# Shaping a minibinder against a MerR family regulator

The target was a bacterial transcriptional regulator of the MerR family.

Target sequence: MADDPRIPDKQFFRIGEVARLAGVKPHVLRFWETQFRSLKPEKSKSNHRVYGRADVGLVLRIRDLLYDEGFTIAGARRQLGEEVVSEIPAHTREVLQSVRNEVQELLRLVRE

Starting binder: SLSPAGREGAERERLAQIFPVGRRIRRNLKKIGTPSANAALEELEEARAEGRREAFREFAYYLELFVPEEERALREAENQ

This is the structural model for those sequences.
């Protein structure tokens, strides 16, 4: 992964560069960080994410699994050998439905 | 049509409509309380700190990823 020819010859990358390399928006990478335990870029003293070459290689692997090979996030976790996390309280369903509705309202307000 | 000052005023009014929605989302994410929901709360607070429509748009896109995966995790937990 670290020797992937898609990765420029340097040691450290900011999230914007990694997003461009992977063809995704930065918020997708931040979300993947919450979904894939192996993706843990360090943070600088100014709290900016700093991706090493191994982190970029992992991002490109995740991108390939999800977009080229058609895995779900759960499937991609299994391909990467990651643990499955599963406990959510029962009342969460109603709360998630509320969040889903609120996302639609937010999208309406933030569009051009 | 709109002058720069008029665009500024319209943007402020739109943000004023956004913040109450953000407060409801914050309350609901706190109720969920999972690590993924807590990360979403951090995204919300970053958008609130920037205080711009574009930041809230990016947050909304983040939530479009978050909600389906959290719903999937809920379904898996319910199946066992």
């Amino acid at each position: 992964m670290a020797d992937d020819p898609r990765i420029p010859d340097k040691q450290f990358f900011r999230i914007g560069e990694v997003a461009r390399l992977a063809g995704v928006k930065p918020h997708v990478l931040r979300f993947w960080e919450t979904q894939f335990r192996s993706l843990k870029p360090e943070k600088s003293k100014s709290n900016h994410r700093v991706y090493g070459r191994a982190d970029v290689g992992l991002v490109l692997r995740i991108r390939d699994l999800l977009y080229d090979e058609g895995f779900t996030i759960a499937g991609a976790r299994r391909q990467l050998g990651e643990e499955v996390v599963s406990e959510i309280p029962a009342h969460t369903r109603e709360v998630l439905q509320s969040v889903r509705n609120e996302v639609q309202e937010l999208l309406r307000l933030v569009r051009e | 049509s709109l002058s720069p000052a008029g665009r500024e005023g319209a943007e402020r009014e739109r943000l004023a409509q956004i913040f109450p929605v953000g407060r409801r989302i914050r309350r609901n994410l706190k109720k969920i309380g999972t690590p993924s929901a807590n990360a979403a709360l951090e995204e919300l607070e970053e958008a609130r700190a920037e205080g711009r429509r574009e930041a809230f748009r990016e947050f909304a896109y983040y939530l479009e990823l978050f909600v389906p995966e959290e719903e999937r995790a809920l379904r898996e937990a319910e199946n066992q």

All structures and outcomes here were computed, and none was confirmed by experiment.

## The binder's third helix and its neighbours

The first mutant swapped binder Leu63 to Tyr, Glu64 to Ile and Arg72 to His. Predicted binding was sharply reduced relative to the template, the best design so far and at this point the starting binder. Tyr63 added target Val99 to its Val103 contact, Ile64 moved from target Leu107 to Val103, and His72 avoided a like-charge encounter with target Arg77. Binder Tyr62, however, lost target Arg30 and Phe31, suggesting that repacking one patch disturbed another.

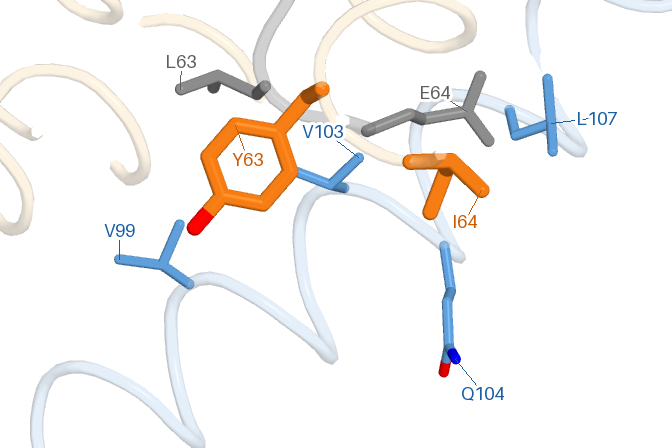
Leu63 to Tyr and Glu64 to Ile near target Val99, Val103 and Leu107, with old side chains gray, new ones orange and target residues blue. Throughout, dashed lines are the polar contacts of just the one model drawn; a bond that most other predictions lack is treated as absent in the text.

Swapping Phe59 to Met, Leu65 to Ala and Glu69 to Lys reduced predicted binding. Position 59 lost target Leu106, position 65 lost target Val28 and Phe31, and position 69 lost target Ile73. Thinner hydrophobic packing was the likely cost.

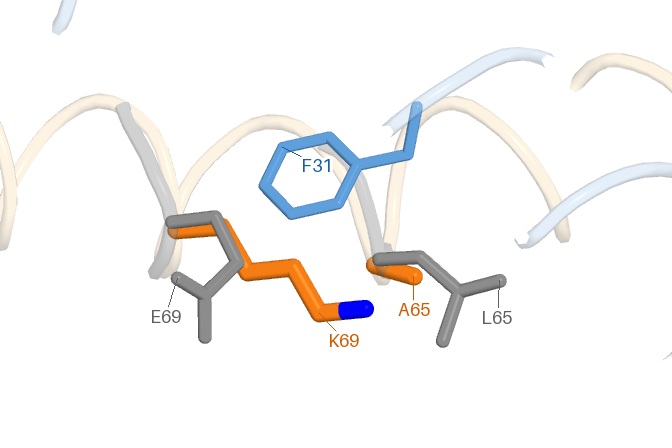
Glu69 to Lys and Leu65 to Ala near target Phe31, with the old binder overlaid on the new pose.

With Arg53 to Phe and Leu74 to Pro, predicted binding fell steeply. Arg53 had hydrogen-bonded to the target backbone and paired with target Glu112, while Leu74 had touched target Ile88, Thr92 and Arg93. The mutant could not be placed reliably, though proline, lacking a backbone NH, may have disrupted the helix.

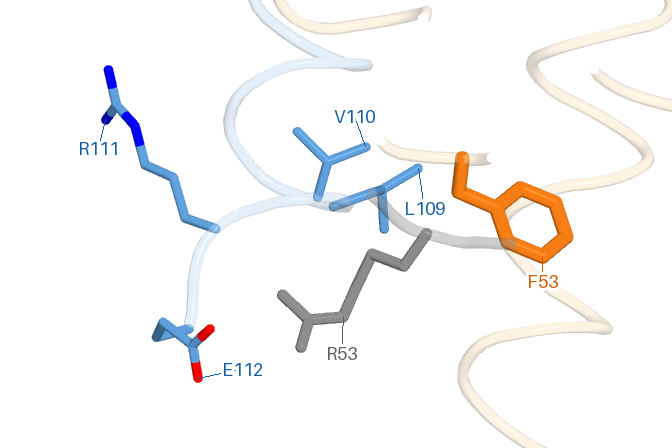
Arg53 to Phe, overlaid on the earlier pose near target Val110, Arg111 and Glu112.

Glu43 to Gln with Glu71 to Trp reduced predicted binding. The glutamates had formed salt bridges with target Arg30 and Arg100, respectively. Both bridges vanished, and the tryptophan's broader packing apparently did not compensate.

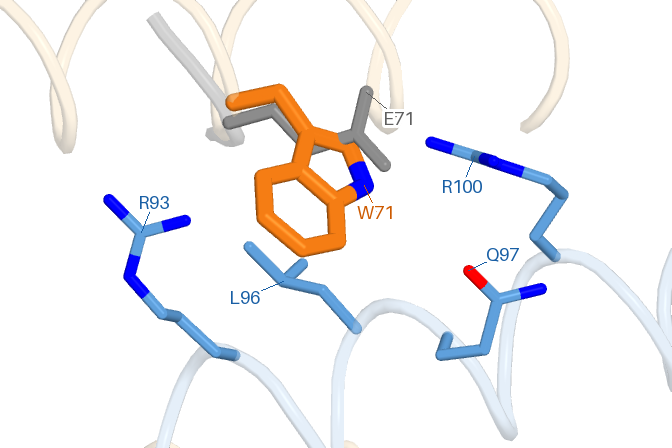
Glu71 to Trp among target Arg93, Leu96, Gln97 and Arg100.

Next came Ile18 to Met, Glu43 to Ser and Arg53 to Thr, and predicted binding was reduced. Met18 kept the same hydrophobic partners. The short serine and threonine lost the salt bridges to target Arg30 and Glu112, a more plausible cause.

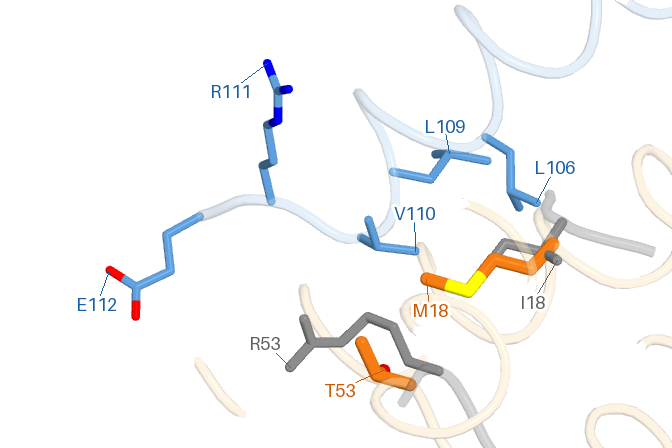
Ile18 to Met and Arg53 to Thr near target Leu106, Val110 and Glu112.

## Around target Lys25, Phe31 and Val103

Tyr61 to Glu, Val67 to Leu and Ala73 to Arg together improved predicted binding, and all three entered the template. Glu61 kept target His27 and gained a salt bridge with target Lys25. Leucine, one carbon larger than valine, reached target Val99 and Val103 as well as Arg100. Arg73 lay against target Ile88, though near the positive target Arg77. The new charge pair and fuller packing may both have helped, but neither was tested alone.

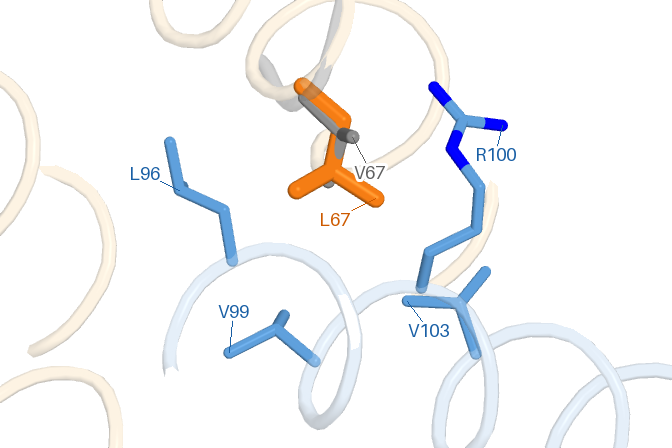
Val67 to Leu beside target Val99, Arg100 and Val103.

Ser36 to Leu with Leu67 to Ala greatly reduced predicted binding. Leu36 settled against target Thr34, but Ala67 no longer reached target Val99 or Val103, probably leaving that nonpolar surface poorly covered.

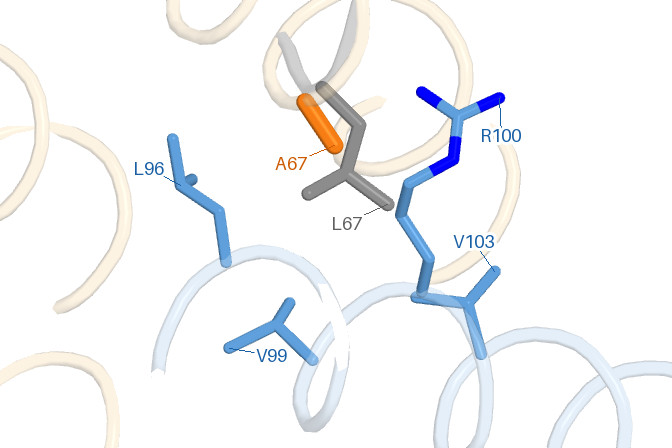
Leu67 to Ala beside target Val99, Arg100 and Val103.

After Leu63 to Met and Glu70 to Phe, predicted binding was reduced. Met63 retained target Val103 and Phe70 added target Thr92, but binder Ile32 and Leu74 both lost target Leu96. The ring may have crowded its neighbours.

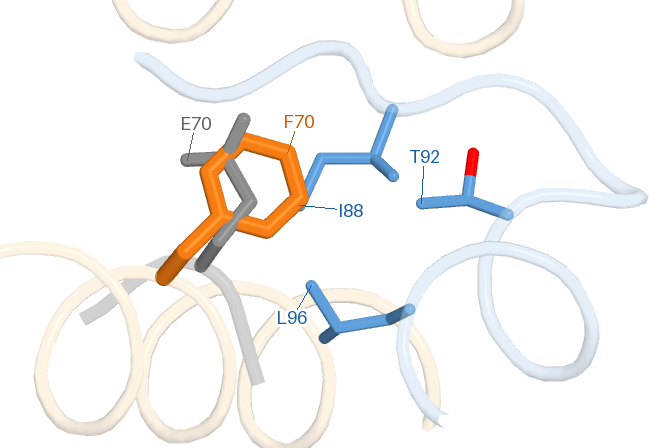
Glu70 to Phe near target Ile88, Thr92 and Leu96.

Combining Tyr62 to Ser, Leu65 to Trp and Glu70 to Met cut predicted binding sharply. Ser62 gave up target His27, Arg30 and Phe31, Trp65 only grazed target Val28, and Met70 kept just target Leu96. Binder Glu61 also lost its salt bridge. As both alanine and tryptophan shed contacts at position 65, a medium-sized side chain seemed to fit best.

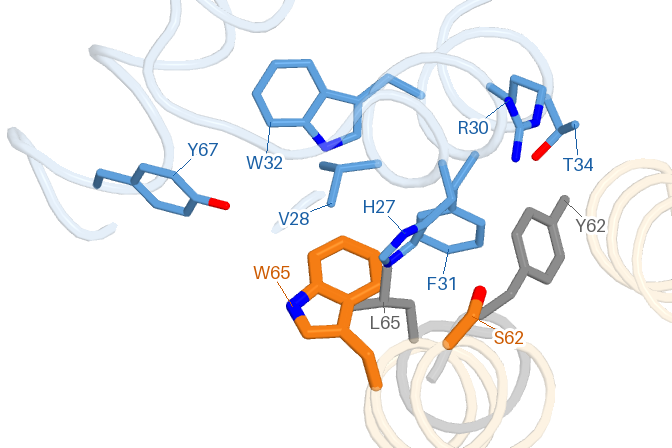
Leu65 to Trp and Tyr62 to Ser near target His27, Val28, Arg30 and Phe31.

## The two ends of the target's C-terminal helix

Arg53 to Asp, Phe56 to Gly and Glu64 to Ala strongly reduced predicted binding. Asp53 lost target Val110, and Ala64 scarcely reached target Leu107. Phe56 had made little contact, but flexible glycine may have weakened the binder's helix.

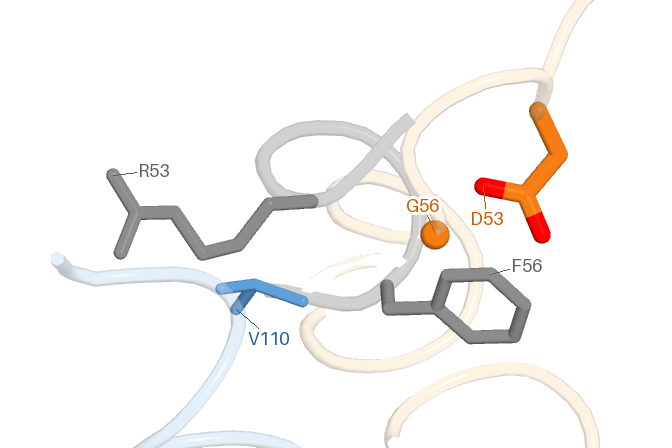
Arg53 to Asp and Phe56 to Gly near target Val110, with the old binder overlaid on the new pose.

Ile18 to Phe with Glu70 to Arg left predicted binding essentially unchanged, and neither was kept. Phe18 added target Val110 and Arg70 paired with target Glu87. Losses elsewhere, including the bridge from binder Arg24 to target Glu105, may have offset these gains.

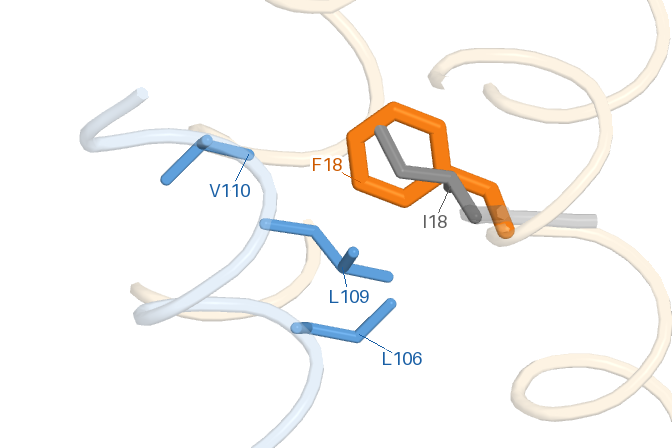
Ile18 to Phe beside target Leu106, Leu109 and Val110.

The mutant carrying Arg53 to Tyr and Arg73 to Phe showed reduced predicted binding. Tyr53 still touched target Val110, while Phe73 traded target Ile88 for Ser86 and Pro89 and removed the like charge near target Arg77. These contacts did not explain the decline.

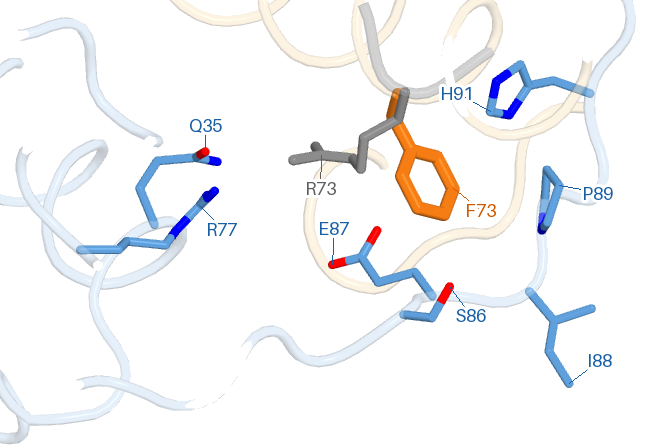
Arg73 to Phe near target Arg77, Ser86, Ile88 and Pro89.

## The binder's first helix and the turn beyond it

Swapping binder Thr34 to Ser and Ser36 to Thr improved predicted binding, and both were carried forward. Position 34 lost its faint contact with target Glu87 and Pro89, and position 36 still only brushed target Thr34 and Gln35. Binder Glu58 gained target His27, but the local contacts offered no clear explanation.

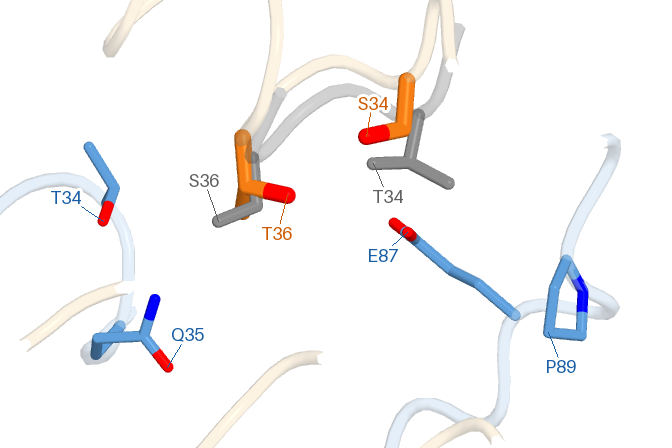
Binder Ser36 to Thr and Thr34 to Ser near target Thr34, Gln35, Glu87 and Pro89.

With Ala10 to Glu, Pro20 to Arg and Ile32 to Ala, predicted binding improved, and this mutant became the template. Ala32 sat against target Ala90 and His91, where isoleucine had met His91 and Val95. Positions 10 and 20 had no lasting target contact before or after. Removing a mid-helix proline may have steadied the binder, although that effect was not isolated.

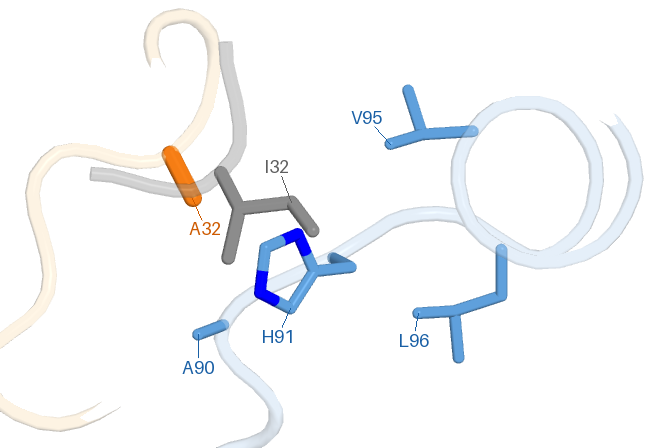
Ile32 to Ala near target Ala90, His91 and Val95.

Asn28 to Gln with Leu67 to Gln reduced predicted binding. Gln28 gained hydrogen bonds to target Ser98 and Glu102, but polar Gln67 lost target Val99 and Val103. The binder shifted, and its Phe59 and Ala60 left target Leu106. The lost packing seemingly outweighed the new bonds.

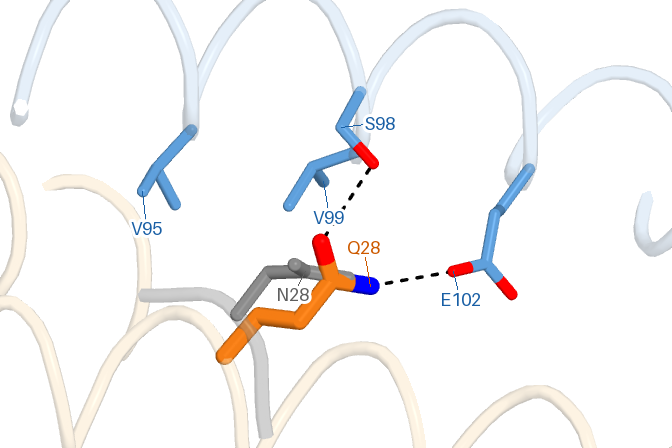
Asn28 to Gln beside target Ser98, Val99 and Glu102.

## Charged edges and the packing between them

Glu43 to Arg, Ala60 to Val and Glu64 to Lys brought a large reduction in predicted binding. Arg43 replaced a salt bridge with probable repulsion from target Arg30 and Arg49. Val60 kept its partners, but Lys64 lost target Leu107, and binder Glu61 parted from target Lys25.

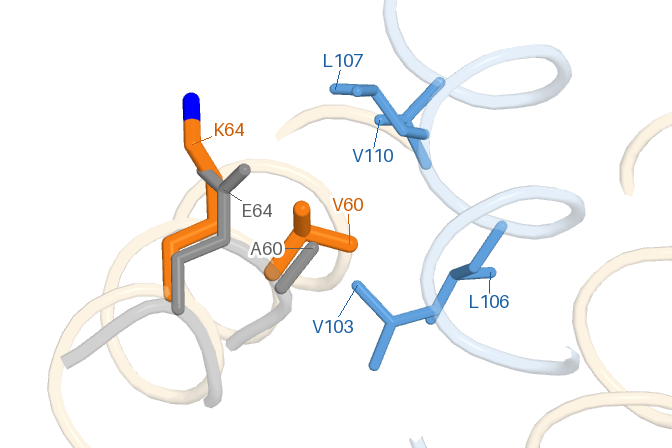
Ala60 to Val and Glu64 to Lys near target Val103, Leu106 and Leu107.

After Glu43 to Lys, Phe56 to Met and Leu65 to Gln, predicted binding was greatly reduced. Lys43 lost target Arg30, Gln65 lost target Val28 and Phe31, and Met56 stayed peripheral. The binder shifted, plausibly because a charge pair and a hydrophobic anchor went together.

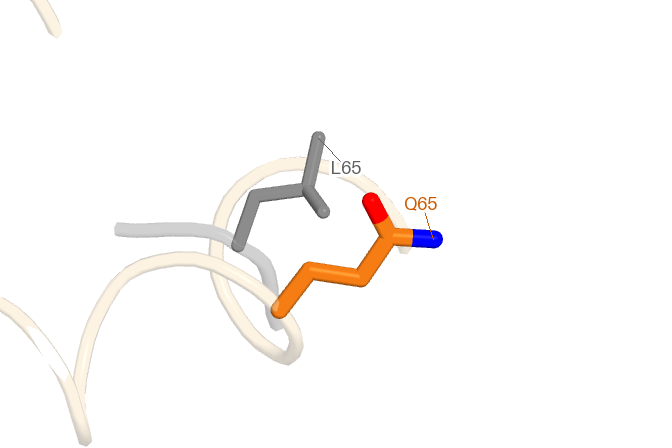
Leu65 to Gln, with the old binder overlaid on the new pose.

Arg24 to Tyr, Ala32 to Trp and Pro68 to Gln reduced predicted binding. Tyr24 could not keep the salt bridge to target Glu102, and position 68 remained marginal. Trp32 exchanged target Ala90 and His91 for Val95, Leu96 and Val99, perhaps displacing binder Glu70, which lost target Leu96.

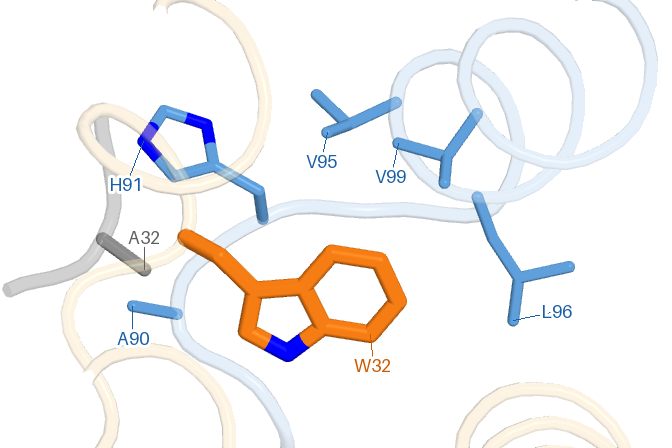
Ala32 to Trp among target Ala90, His91, Val95, Leu96 and Val99.

With Ala37 to Lys, Glu61 to Ala and Arg73 to His, predicted binding dropped sharply. Lys37 gained target His91, but Ala61 lost the bridge to target Lys25. In this template Arg73 had hydrogen-bonded to target Gln35 and paired with target Glu87, and histidine did neither. These polar losses probably drove the decline.

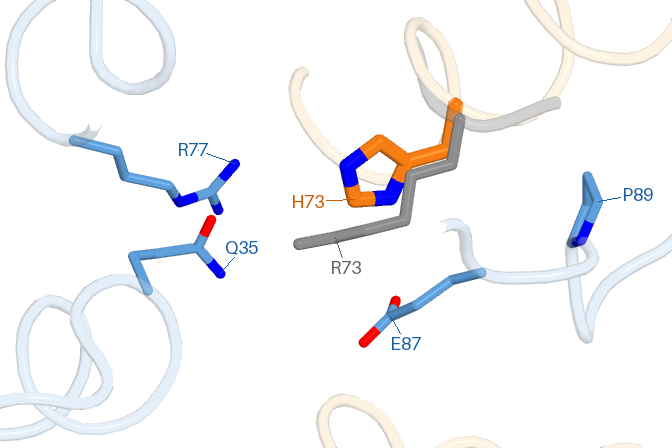
Arg73 to His near target Gln35, Arg77, Glu87 and Pro89.

## The whole interface

The best design carried Ala10 to Glu, Pro20 to Arg, Ile32 to Ala, Thr34 to Ser, Ser36 to Thr, Tyr61 to Glu, Val67 to Leu and Ala73 to Arg. Its predicted binding was greatly improved over the start, and its interface was modelled with confidence.

Final binder: SLSPAGREGEERERLAQIFRVGRRIRRNLKKAGSPTANAALEELEEARAEGRREAFREFAEYLELFLPEEERRLREAENQ

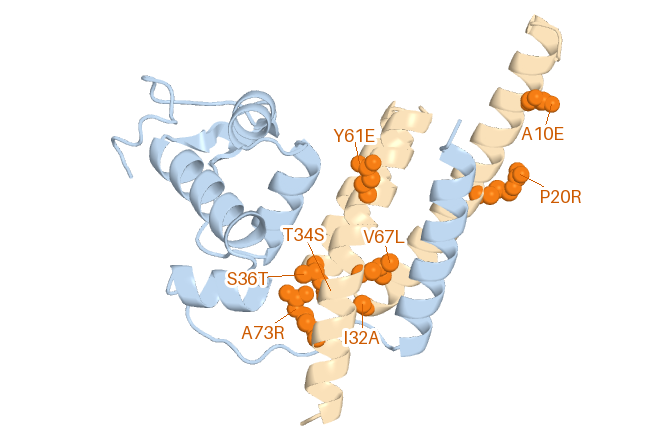
The final complex, with the target pale blue, the binder pale orange and side chains changed from the start as orange spheres.

Because swaps always came in groups, each position's preference remains an inference. The predictions favored a hydrophobic core on the binder's third helix: Leu67 against target Val99 and Val103, Leu65 against target Val28 and Phe31, and aromatic Tyr62 against target His27 and Phe31. Around it they favored complementary charges, with binder Glu43, Glu61 and Glu71 facing target Arg30, Lys25 and Arg100, and binder Arg24, Arg53 and Arg73 facing target Glu102, Glu112 and Glu87. They also favored a small residue at binder position 32 and keeping Glu64 beside target Leu107.

On the binder, the predictions argued against positive charge at 43, small or polar residues at 65 and 67, bulky rings at 32 and 65, and new proline or glycine within the third helix. Extra contacts at one position were a poor guide whenever established packing or salt bridges were lost elsewhere.